# Designing an antibody against a CHC2-type zinc finger protein

A phenylalanine on a loop, close to a tryptophan and an asparagine, marks this site on a CHC2-type zinc finger protein from Eubacteriales. The binder is an antibody Fv. All structures and outcomes here are computed predictions, untested by experiment.

Target: MYGDIYSRIKETLTMADVAARYGFEVNRSGDMLCPFHNDSEPSLHVYPGSRGWWCFVCNEGGTVIDFVAKLFNINTRQAAIRIDNDFALGLSTEKPDRAAVSKELQRRRKEQAELAAYRADYDAKCREAYLIRSALKPPPDSPLWGEYAALLGRLDYLDNYYFTQNKWR

Starting design: VH: QVQLQESGPGLVKPSQTLSLTCSFSGFSLSTSPRVVGWIRQPSGKGLEWLAHILYNGVTHYNPSLKSRLTISKDTSKNQVSLKITSVTAADTAVYFCAHREKKGPAFDYWGQGTLVTVSS VL: DIQMTQSTSSLSASVGDRVTITCRASQSVEDFLNWYQQKPGKAVKLLIYYTDELESGVPSRFSGSGSGTDYTLTISSLQQEDFATYFCQQAYRNPPTFGQGTKLEIK

Computed backbone of the complex, before any changes:
Amino acid sequence: MYGDIYSRIKETLTMADVAARYGFEVNRSGDMLCPFHNDSEPSLHVYPGSRGWWCFVCNEGGTVIDFVAKLFNINTRQAAIRIDNDFALGLSTEKPDRAAVSKELQRRRKEQAELAAYRADYDAKCREAYLIRSALKPPPDSPLWGEYAALLGRLDYLDNYYFTQNKWR
Amino acid sequence: QVQLQESGPGLVKPSQTLSLTCSFSGFSLSTSPRVVGWIRQPSGKGLEWLAHILYNGVTHYNPSLKSRLTISKDTSKNQVSLKITSVTAADTAVYFCAHREKKGPAFDYWGQGTLVTVSS
Amino acid sequence: DIQMTQSTSSLSASVGDRVTITCRASQSVEDFLNWYQQKPGKAVKLLIYYTDELESGVPSRFSGSGSGTDYTLTISSLQQEDFATYFCQQAYRNPPTFGQGTKLEIK
Repeated sequence: MYGDIYSRIKETLTMADVAARYGFEVNRSGDMLCPFHNDSEPSLHVYPGSRGWWCFVCNEGGTVIDFVAKLFNINTRQAAIRIDNDFALGLSTEKPDRAAVSKELQRRRKEQAELAAYRADYDAKCREAYLIRSALKPPPDSPLWGEYAALLGRLDYLDNYYFTQNKWR
Repeated sequence: QVQLQESGPGLVKPSQTLSLTCSFSGFSLSTSPRVVGWIRQPSGKGLEWLAHILYNGVTHYNPSLKSRLTISKDTSKNQVSLKITSVTAADTAVYFCAHREKKGPAFDYWGQGTLVTVSS
Repeated sequence: DIQMTQSTSSLSASVGDRVTITCRASQSVEDFLNWYQQKPGKAVKLLIYYTDELESGVPSRFSGSGSGTDYTLTISSLQQEDFATYFCQQAYRNPPTFGQGTKLEIK
């Protein structure tokens, strides 16, 4: 019985069942917004039947158990226990770790807010670099060379420091 | 009707940068959820995944090679480029580019491959 | 990295034979296992994805099976055009990794 909880879950539940239980909308193509990266377009594919999921942006997939483990940042044993309890499958008498799940949900909200702020700043920096690259080179004796050199210095900072030192790279 | 074709230098000297280009047709790497990746095969050996780039600009690299690899795309030309810095004889291989769709992790269309030899 | 092992590097068979090619992973790959065919001078061809799903245009004599760490590709009645090298590839964890190949030769 004990070694069978993982198999029993995979045989009993579809990824669509699990997605619905935890509040994810799966569209007609079988795709949903991925909770594992900041996603503005559905990038996680939900396979039918006893299969799992694949996110083409994360380049990662797994079983329904892997999904719950990753969603709540818990190990696969705790994920199986959570699923068993949440779906009332009756496969184990163990209780899920509620504190770990709550902590992970709070961390995710914070990380999503940080990533959204980063994306807005990154887009602004990309627009700035584009405008600098589009700037007209002054004639050789122009008084504008000081200002042009400052733009090139700013571009060098963006290309060689900002874009290369980013933790979201 | 997806087609991909690799082009490269054929011969590269040690310590130089290897530049490869994948030209493709039958899909766009700008608006639909597609992936182009690079896989290599040293002579008489297995395949090694190197990197890939998505339609939205996201990249992933083989961790063992990440410091030497850069993948980029030019969607207006339907091209993907790979650069490998500081090459050695171990980088001698046939280099393939390959396509992947959203629904699965498999590379469904491959180019013919281009041989790159790293030699003095 | 997940290591993919094809224990047989070369296999001899005759037209009409039933052929099986095996692939073993260093840890469970949870059915995220693909099979490819490679012929000299030709593009690599996807045959099977997700253990047992036949790619469009691939003849029905090809089938895949397996679970966990052990996977097989089966050709039910070998044809002249099936002599090639066959690779498995796991897509469960990054980086994607390939077996070293099994060359299928004419007996």

Binder residues are marked heavy or light, and unmarked residues belong to the target. Numbering is sequential along each chain. Each trial is compared with the working design, the best one so far.

## Around Arg51 and Trp54

What does light E53Y do to a position where glutamate lies against Arg51 and forms a salt bridge with it? The design ranks about the same. Tyrosine only grazes Tyr47, Pro48 and Arg51, while light Ala91 gains contact with Trp54. The salt bridge seems dispensable, but the edit is not kept.

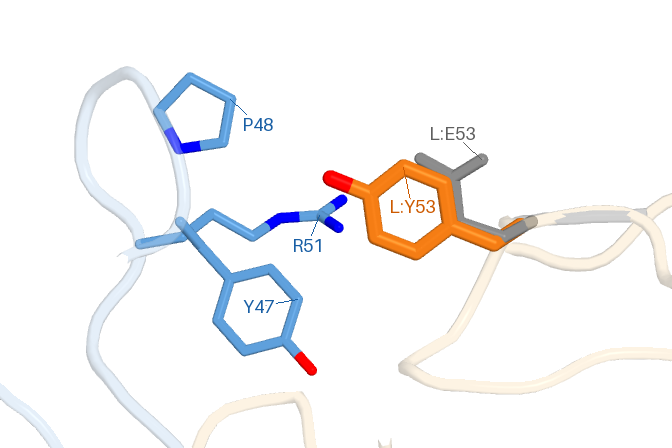
Light E53Y near Tyr47, Pro48 and Arg51, with the old binder laid onto the new pose, the old side chain gray, the new one orange and target residues blue. The close-ups each come from a single predicted structure, whose polar contacts are dashed; only those that persist from model to model count as bonds in the text.

Heavy Pro105 rests on Trp54, so what follows from heavy P105T? Predicted affinity hardly changes, and proline stays. Threonine meets the same tryptophan, suggesting that either small side chain can cover it.

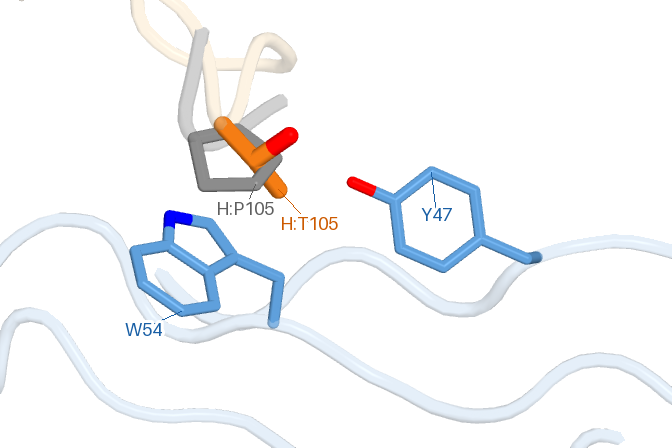
Heavy P105T with Tyr47 and Trp54.

How does light F32H fare, given that the phenylalanine sits against Trp54, Gly61 and Gly62? It ranks worse and is dropped. Histidine merely brushes Tyr47 and Arg51, and light Tyr50 loses its hydrogen bond to the Gly52 backbone. The larger, less polar ring probably suits a surface of tryptophan and glycine better.

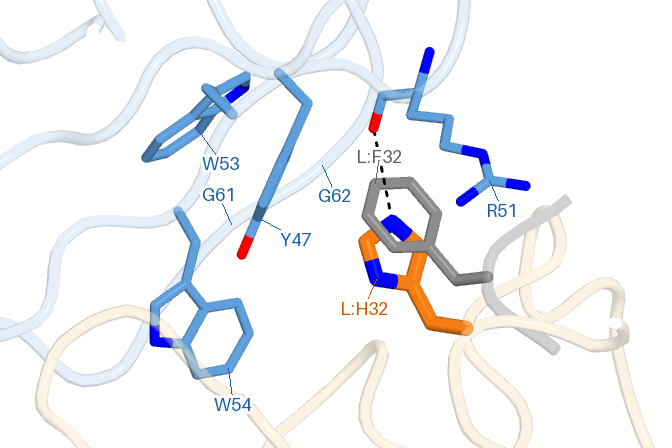
Light F32H with Tyr47, Arg51, Trp54, Gly61 and Gly62.

## The heavy chain around Phe56

Heavy Arg100 hydrogen-bonds to Asn59, so what happens with heavy R100I? The edit is expected to enhance affinity and enters the working design. The pose shifts, bringing the isoleucine and heavy Val35 onto Phe56, while heavy Lys102 gains contact with His45 and a backbone hydrogen bond to Tyr47. Heavy Pro33 and heavy Tyr55 leave Phe56, and heavy His52 leaves Asn59. Branched nonpolar side chains likely suit the phenyl ring, though the wider rearrangement may also contribute.

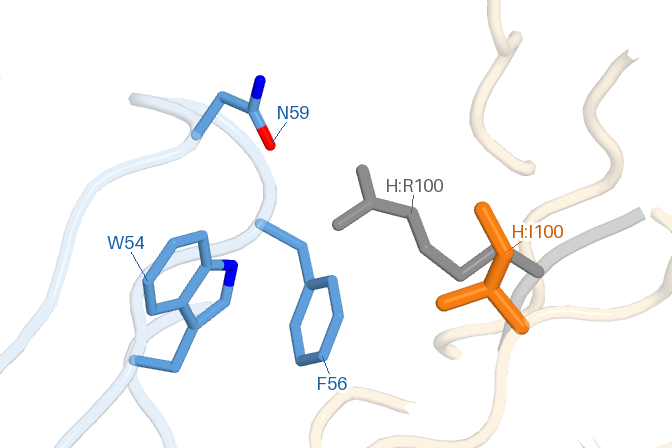
Heavy R100I with Trp54, Phe56 and Asn59.

What about heavy K103M, where the lysine's backbone now hydrogen-bonds to Arg51? This ranks worse, so lysine stays. Methionine only skims Tyr47, heavy Lys102 loses His45, and heavy Pro105 loses Phe56. Since the old bond uses the backbone, the side chain may matter by positioning the loop.

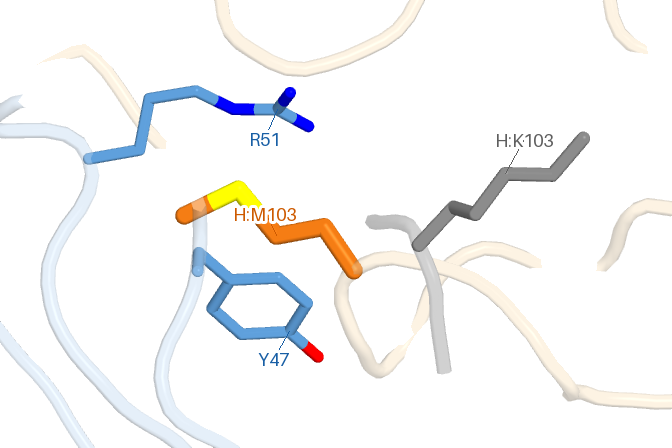
Heavy K103M with Tyr47 and Arg51.

Heavy Leu54 nestles against Phe56 and Val57, so how does heavy L54M do? It is expected to reduce affinity and is set aside. Methionine touches Phe56 and Asn59, giving up Val57, and heavy Val35 comes off Phe56. An unbranched chain may fit this patch less snugly.

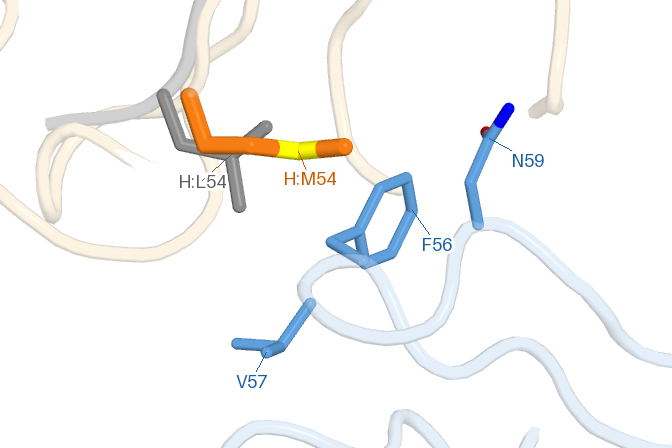
Heavy L54M with Phe56, Val57 and Asn59.

And heavy L54W, which replaces the same leucine on Phe56 and Val57 with a broad ring? It also ranks worse, and leucine remains. Tryptophan keeps both partners, heavy Val58 reaches Val57 and heavy Tyr55 hydrogen-bonds to Glu41, yet heavy Val35 again loses Phe56. That shared loss suggests leucine's shape lets its neighbours settle around the phenylalanine.

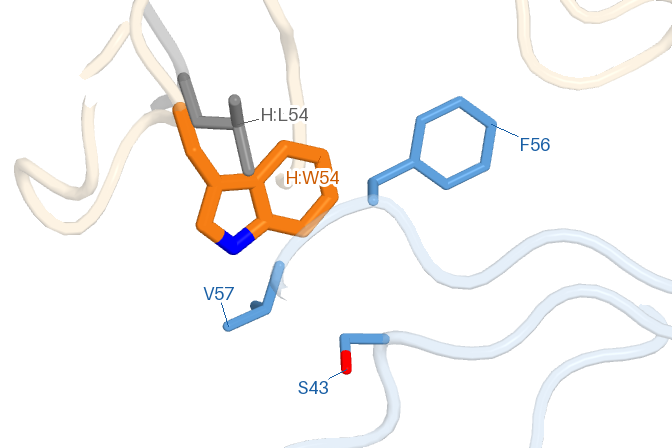
Heavy L54W with Ser43, Phe56 and Val57.

## The third loops, facing Phe56 to Asp66

What comes of light R93Y, where arginine forms a salt bridge with Asp66 and a hydrogen bond to the Gly61 backbone? The design ranks far worse, and arginine is retained. The edited binder cannot be placed reliably, so its contacts are unknown. Losing the positive charge opposite Asp66 is a plausible cause.

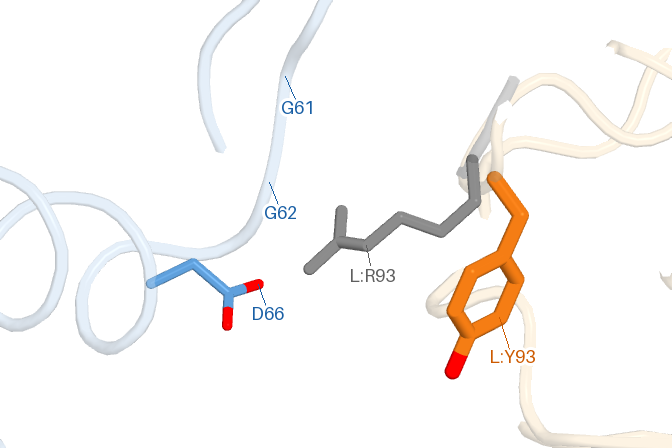
Light R93Y with Gly61, Gly62 and Asp66.

Does heavy E101N matter, when the glutamate has no lasting contact with the target? The ranking is essentially unchanged, and the edit is left out. Asparagine grazes Phe56, apparently too lightly to count.

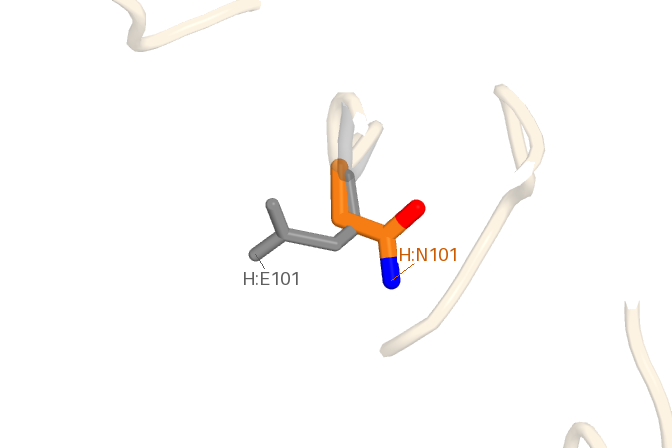
Heavy E101N, with no target residue near enough to draw.

Light Asn94 lies against Asn59 and hydrogen-bonds to its backbone and side chain, so what does light N94T bring? It ranks better and joins heavy R100I in the working design. Threonine preserves the hydrogen bonding without the packing, and heavy Tyr55 gains a hydrogen bond to Glu41. A shorter, branched side chain may hold Asn59 with less freedom to move, but the local contacts do not explain the gain.

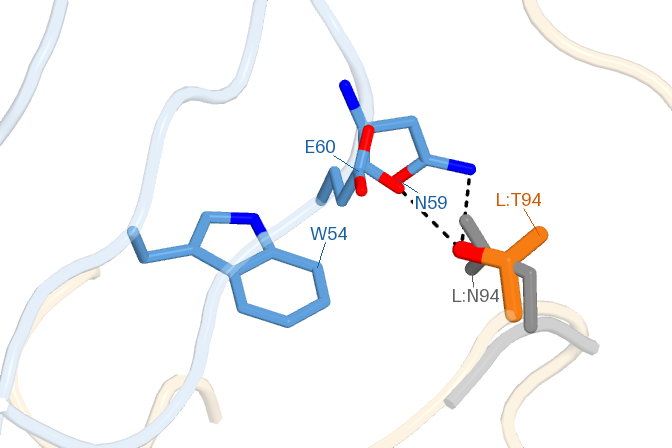
Light N94T with Trp54, Asn59 and Glu60.

## Opposite Asp31

Heavy Lys102 forms a salt bridge with Asp31, lies along His45 and Phe56, and bonds to Tyr47 through its backbone. What does heavy K102Q do? A large reduction in affinity is expected, and lysine stays. No dependable pose emerges. Glutamine cannot supply the charge that pairs with Asp31, which is probably part of the cost.

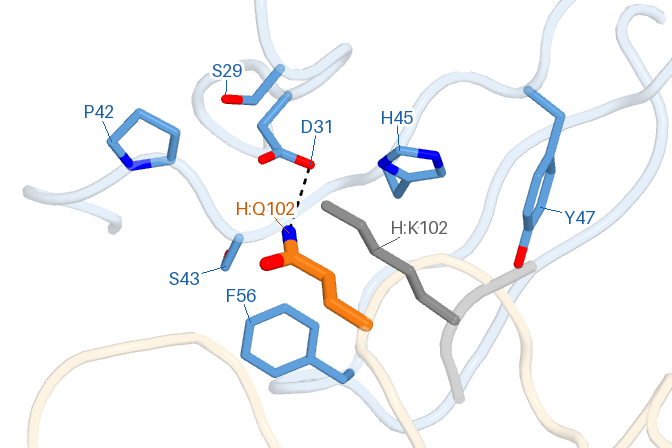
Heavy K102Q with Asp31, His45, Tyr47 and Phe56.

## Positions in the first and second loops

What if heavy T59K adds a charge where threonine makes no consistent target contact? The two designs rank about level, so threonine remains. Lysine finds no stable partner either, which likely explains the indifference.

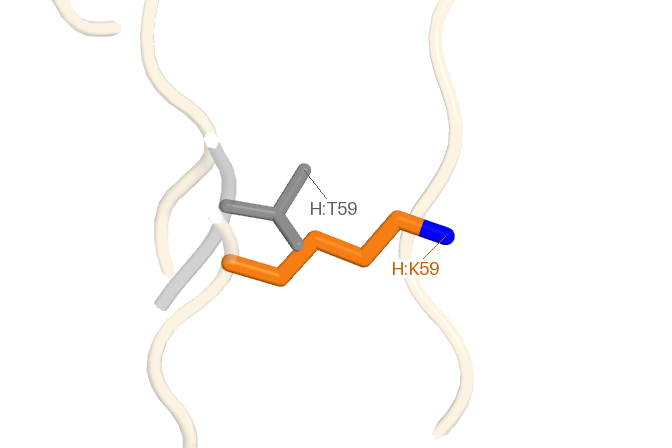
Heavy T59K, with no target residue in drawing range.

How does heavy L29F fare at a leucine with no regular hold on the target? Expected affinity is much the same, and the edit is not adopted. Phenylalanine also makes no steady contact, so the extra bulk seems merely tolerated.

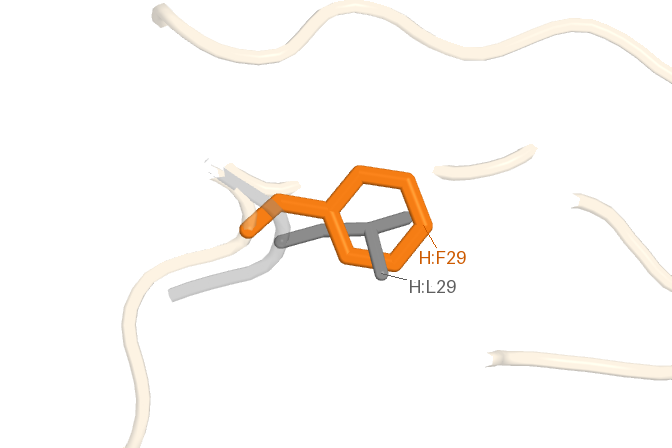
Heavy L29F, with no target residue close enough to show.

Light Asp31 likewise lacks a steady target partner, so what does light D31S change? The ranking barely moves, and aspartate stays. Serine does not engage the target either, suggesting that this charge matters little.

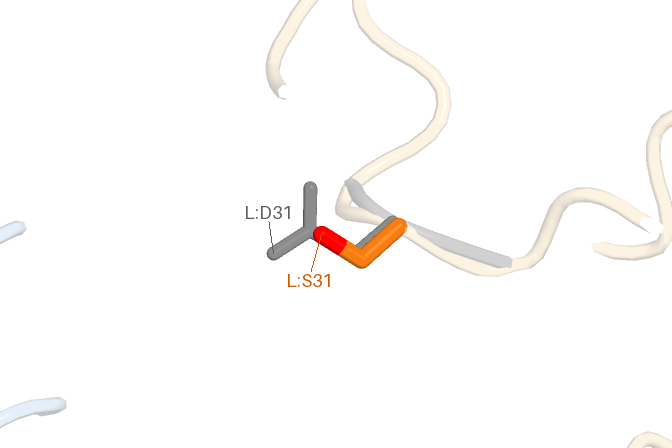
Light D31S, with no target residue near enough to appear.

## Polar contacts across the site

What happens with heavy H60K, where histidine hydrogen-bonds to the backbone of Phe56 and Val57 and leans on Asn59? It ranks far worse and is discarded. Lysine keeps only the Asn59 contact, heavy Val35 loses Phe56, and heavy Tyr55 loses its bond to Glu41. Light Tyr50 gains a hydrogen bond to the Gly52 backbone and light Asp52 a salt bridge with Arg51, without making up the difference. The compact ring probably holds the target's loop in a way flexible lysine cannot.

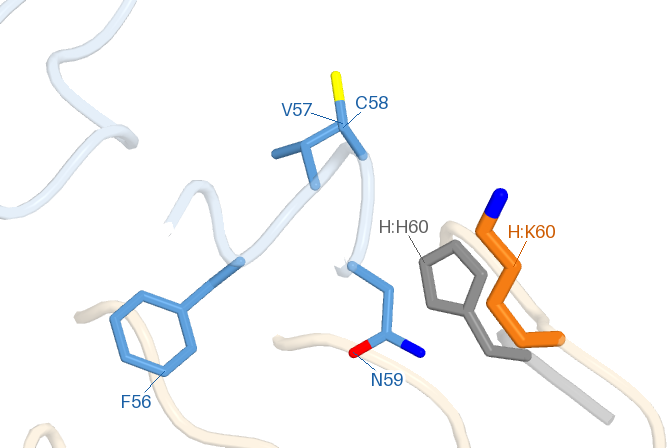
Heavy H60K with Phe56, Val57, Cys58 and Asn59.

Light Glu53 still rests on Arg51 and pairs with its charge, so what does shortening it by light E53D do? Predicted affinity holds about steady, and glutamate is retained. Aspartate makes no lasting target contact. As with tyrosine here, losing the salt bridge appears to cost little.

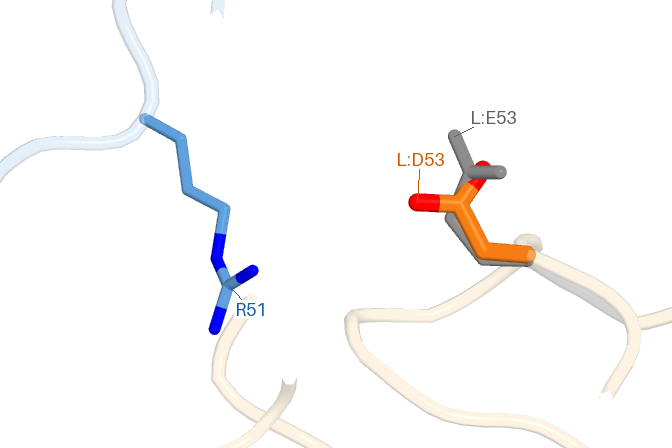
Light E53D with Arg51.

How does heavy K102S compare, replacing the lysine that pairs with Asp31 and contacts His45, Phe56 and Tyr47? It ranks worse and is not kept. Serine preserves the His45 and Phe56 contacts and the backbone bond to Tyr47, but the salt bridge disappears, as does the bond from heavy Tyr55 to Glu41. Both neutral replacements point to the value of the charge, though the contacts do not show why glutamine costs more.

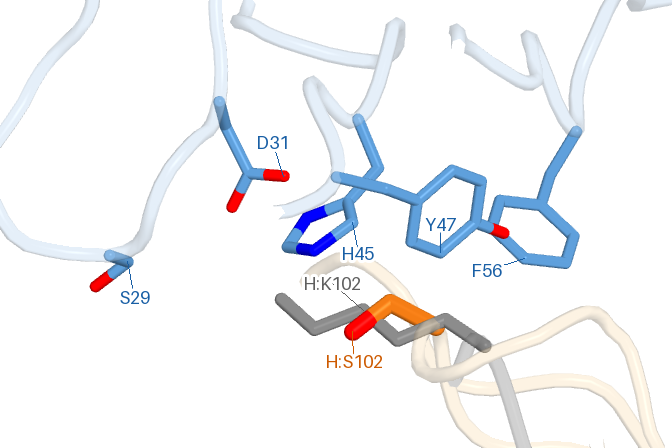
Heavy K102S with Asp31, His45, Tyr47 and Phe56.

## The whole interface

The best design carries heavy R100I and light N94T. It ranks far better than the starting design, and its interface is predicted with moderate confidence.

Final design: VH: QVQLQESGPGLVKPSQTLSLTCSFSGFSLSTSPRVVGWIRQPSGKGLEWLAHILYNGVTHYNPSLKSRLTISKDTSKNQVSLKITSVTAADTAVYFCAHIEKKGPAFDYWGQGTLVTVSS VL: DIQMTQSTSSLSASVGDRVTITCRASQSVEDFLNWYQQKPGKAVKLLIYYTDELESGVPSRFSGSGSGTDYTLTISSLQQEDFATYFCQQAYRTPPTFGQGTKLEIK

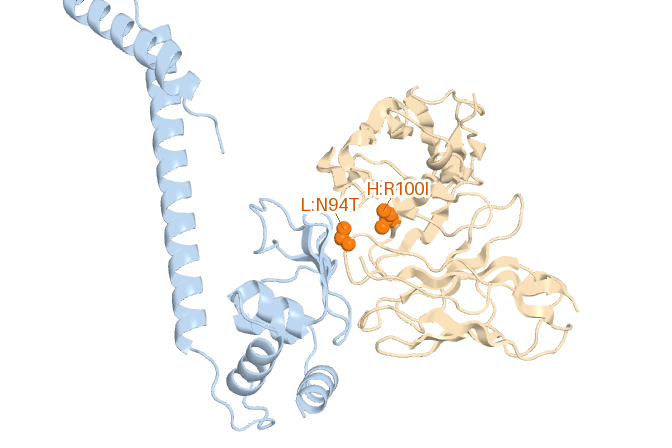
The final complex, with the target pale blue, the binder pale orange and side chains that differ from the start as orange spheres.

The predictions favor branched nonpolar side chains around Phe56, supplied by heavy Ile100, heavy Leu54 and heavy Val35. They also favor positive charges opposite the target's aspartates, with heavy Lys102 facing Asp31 and light Arg93 facing Asp66. Compact hydrogen-bonding residues suit the stretch from Phe56 to Asn59, as heavy His60 and light Thr94 illustrate.

Light position 53, heavy position 105 and the tested positions without steady contacts tolerate the edits tried but offer no clear gain. The predictions argue against removing either positive charge facing an aspartate, replacing heavy His60 with lysine, or swapping heavy Leu54 for methionine or tryptophan. They likewise prefer light Phe32 to histidine and heavy Lys103 to methionine.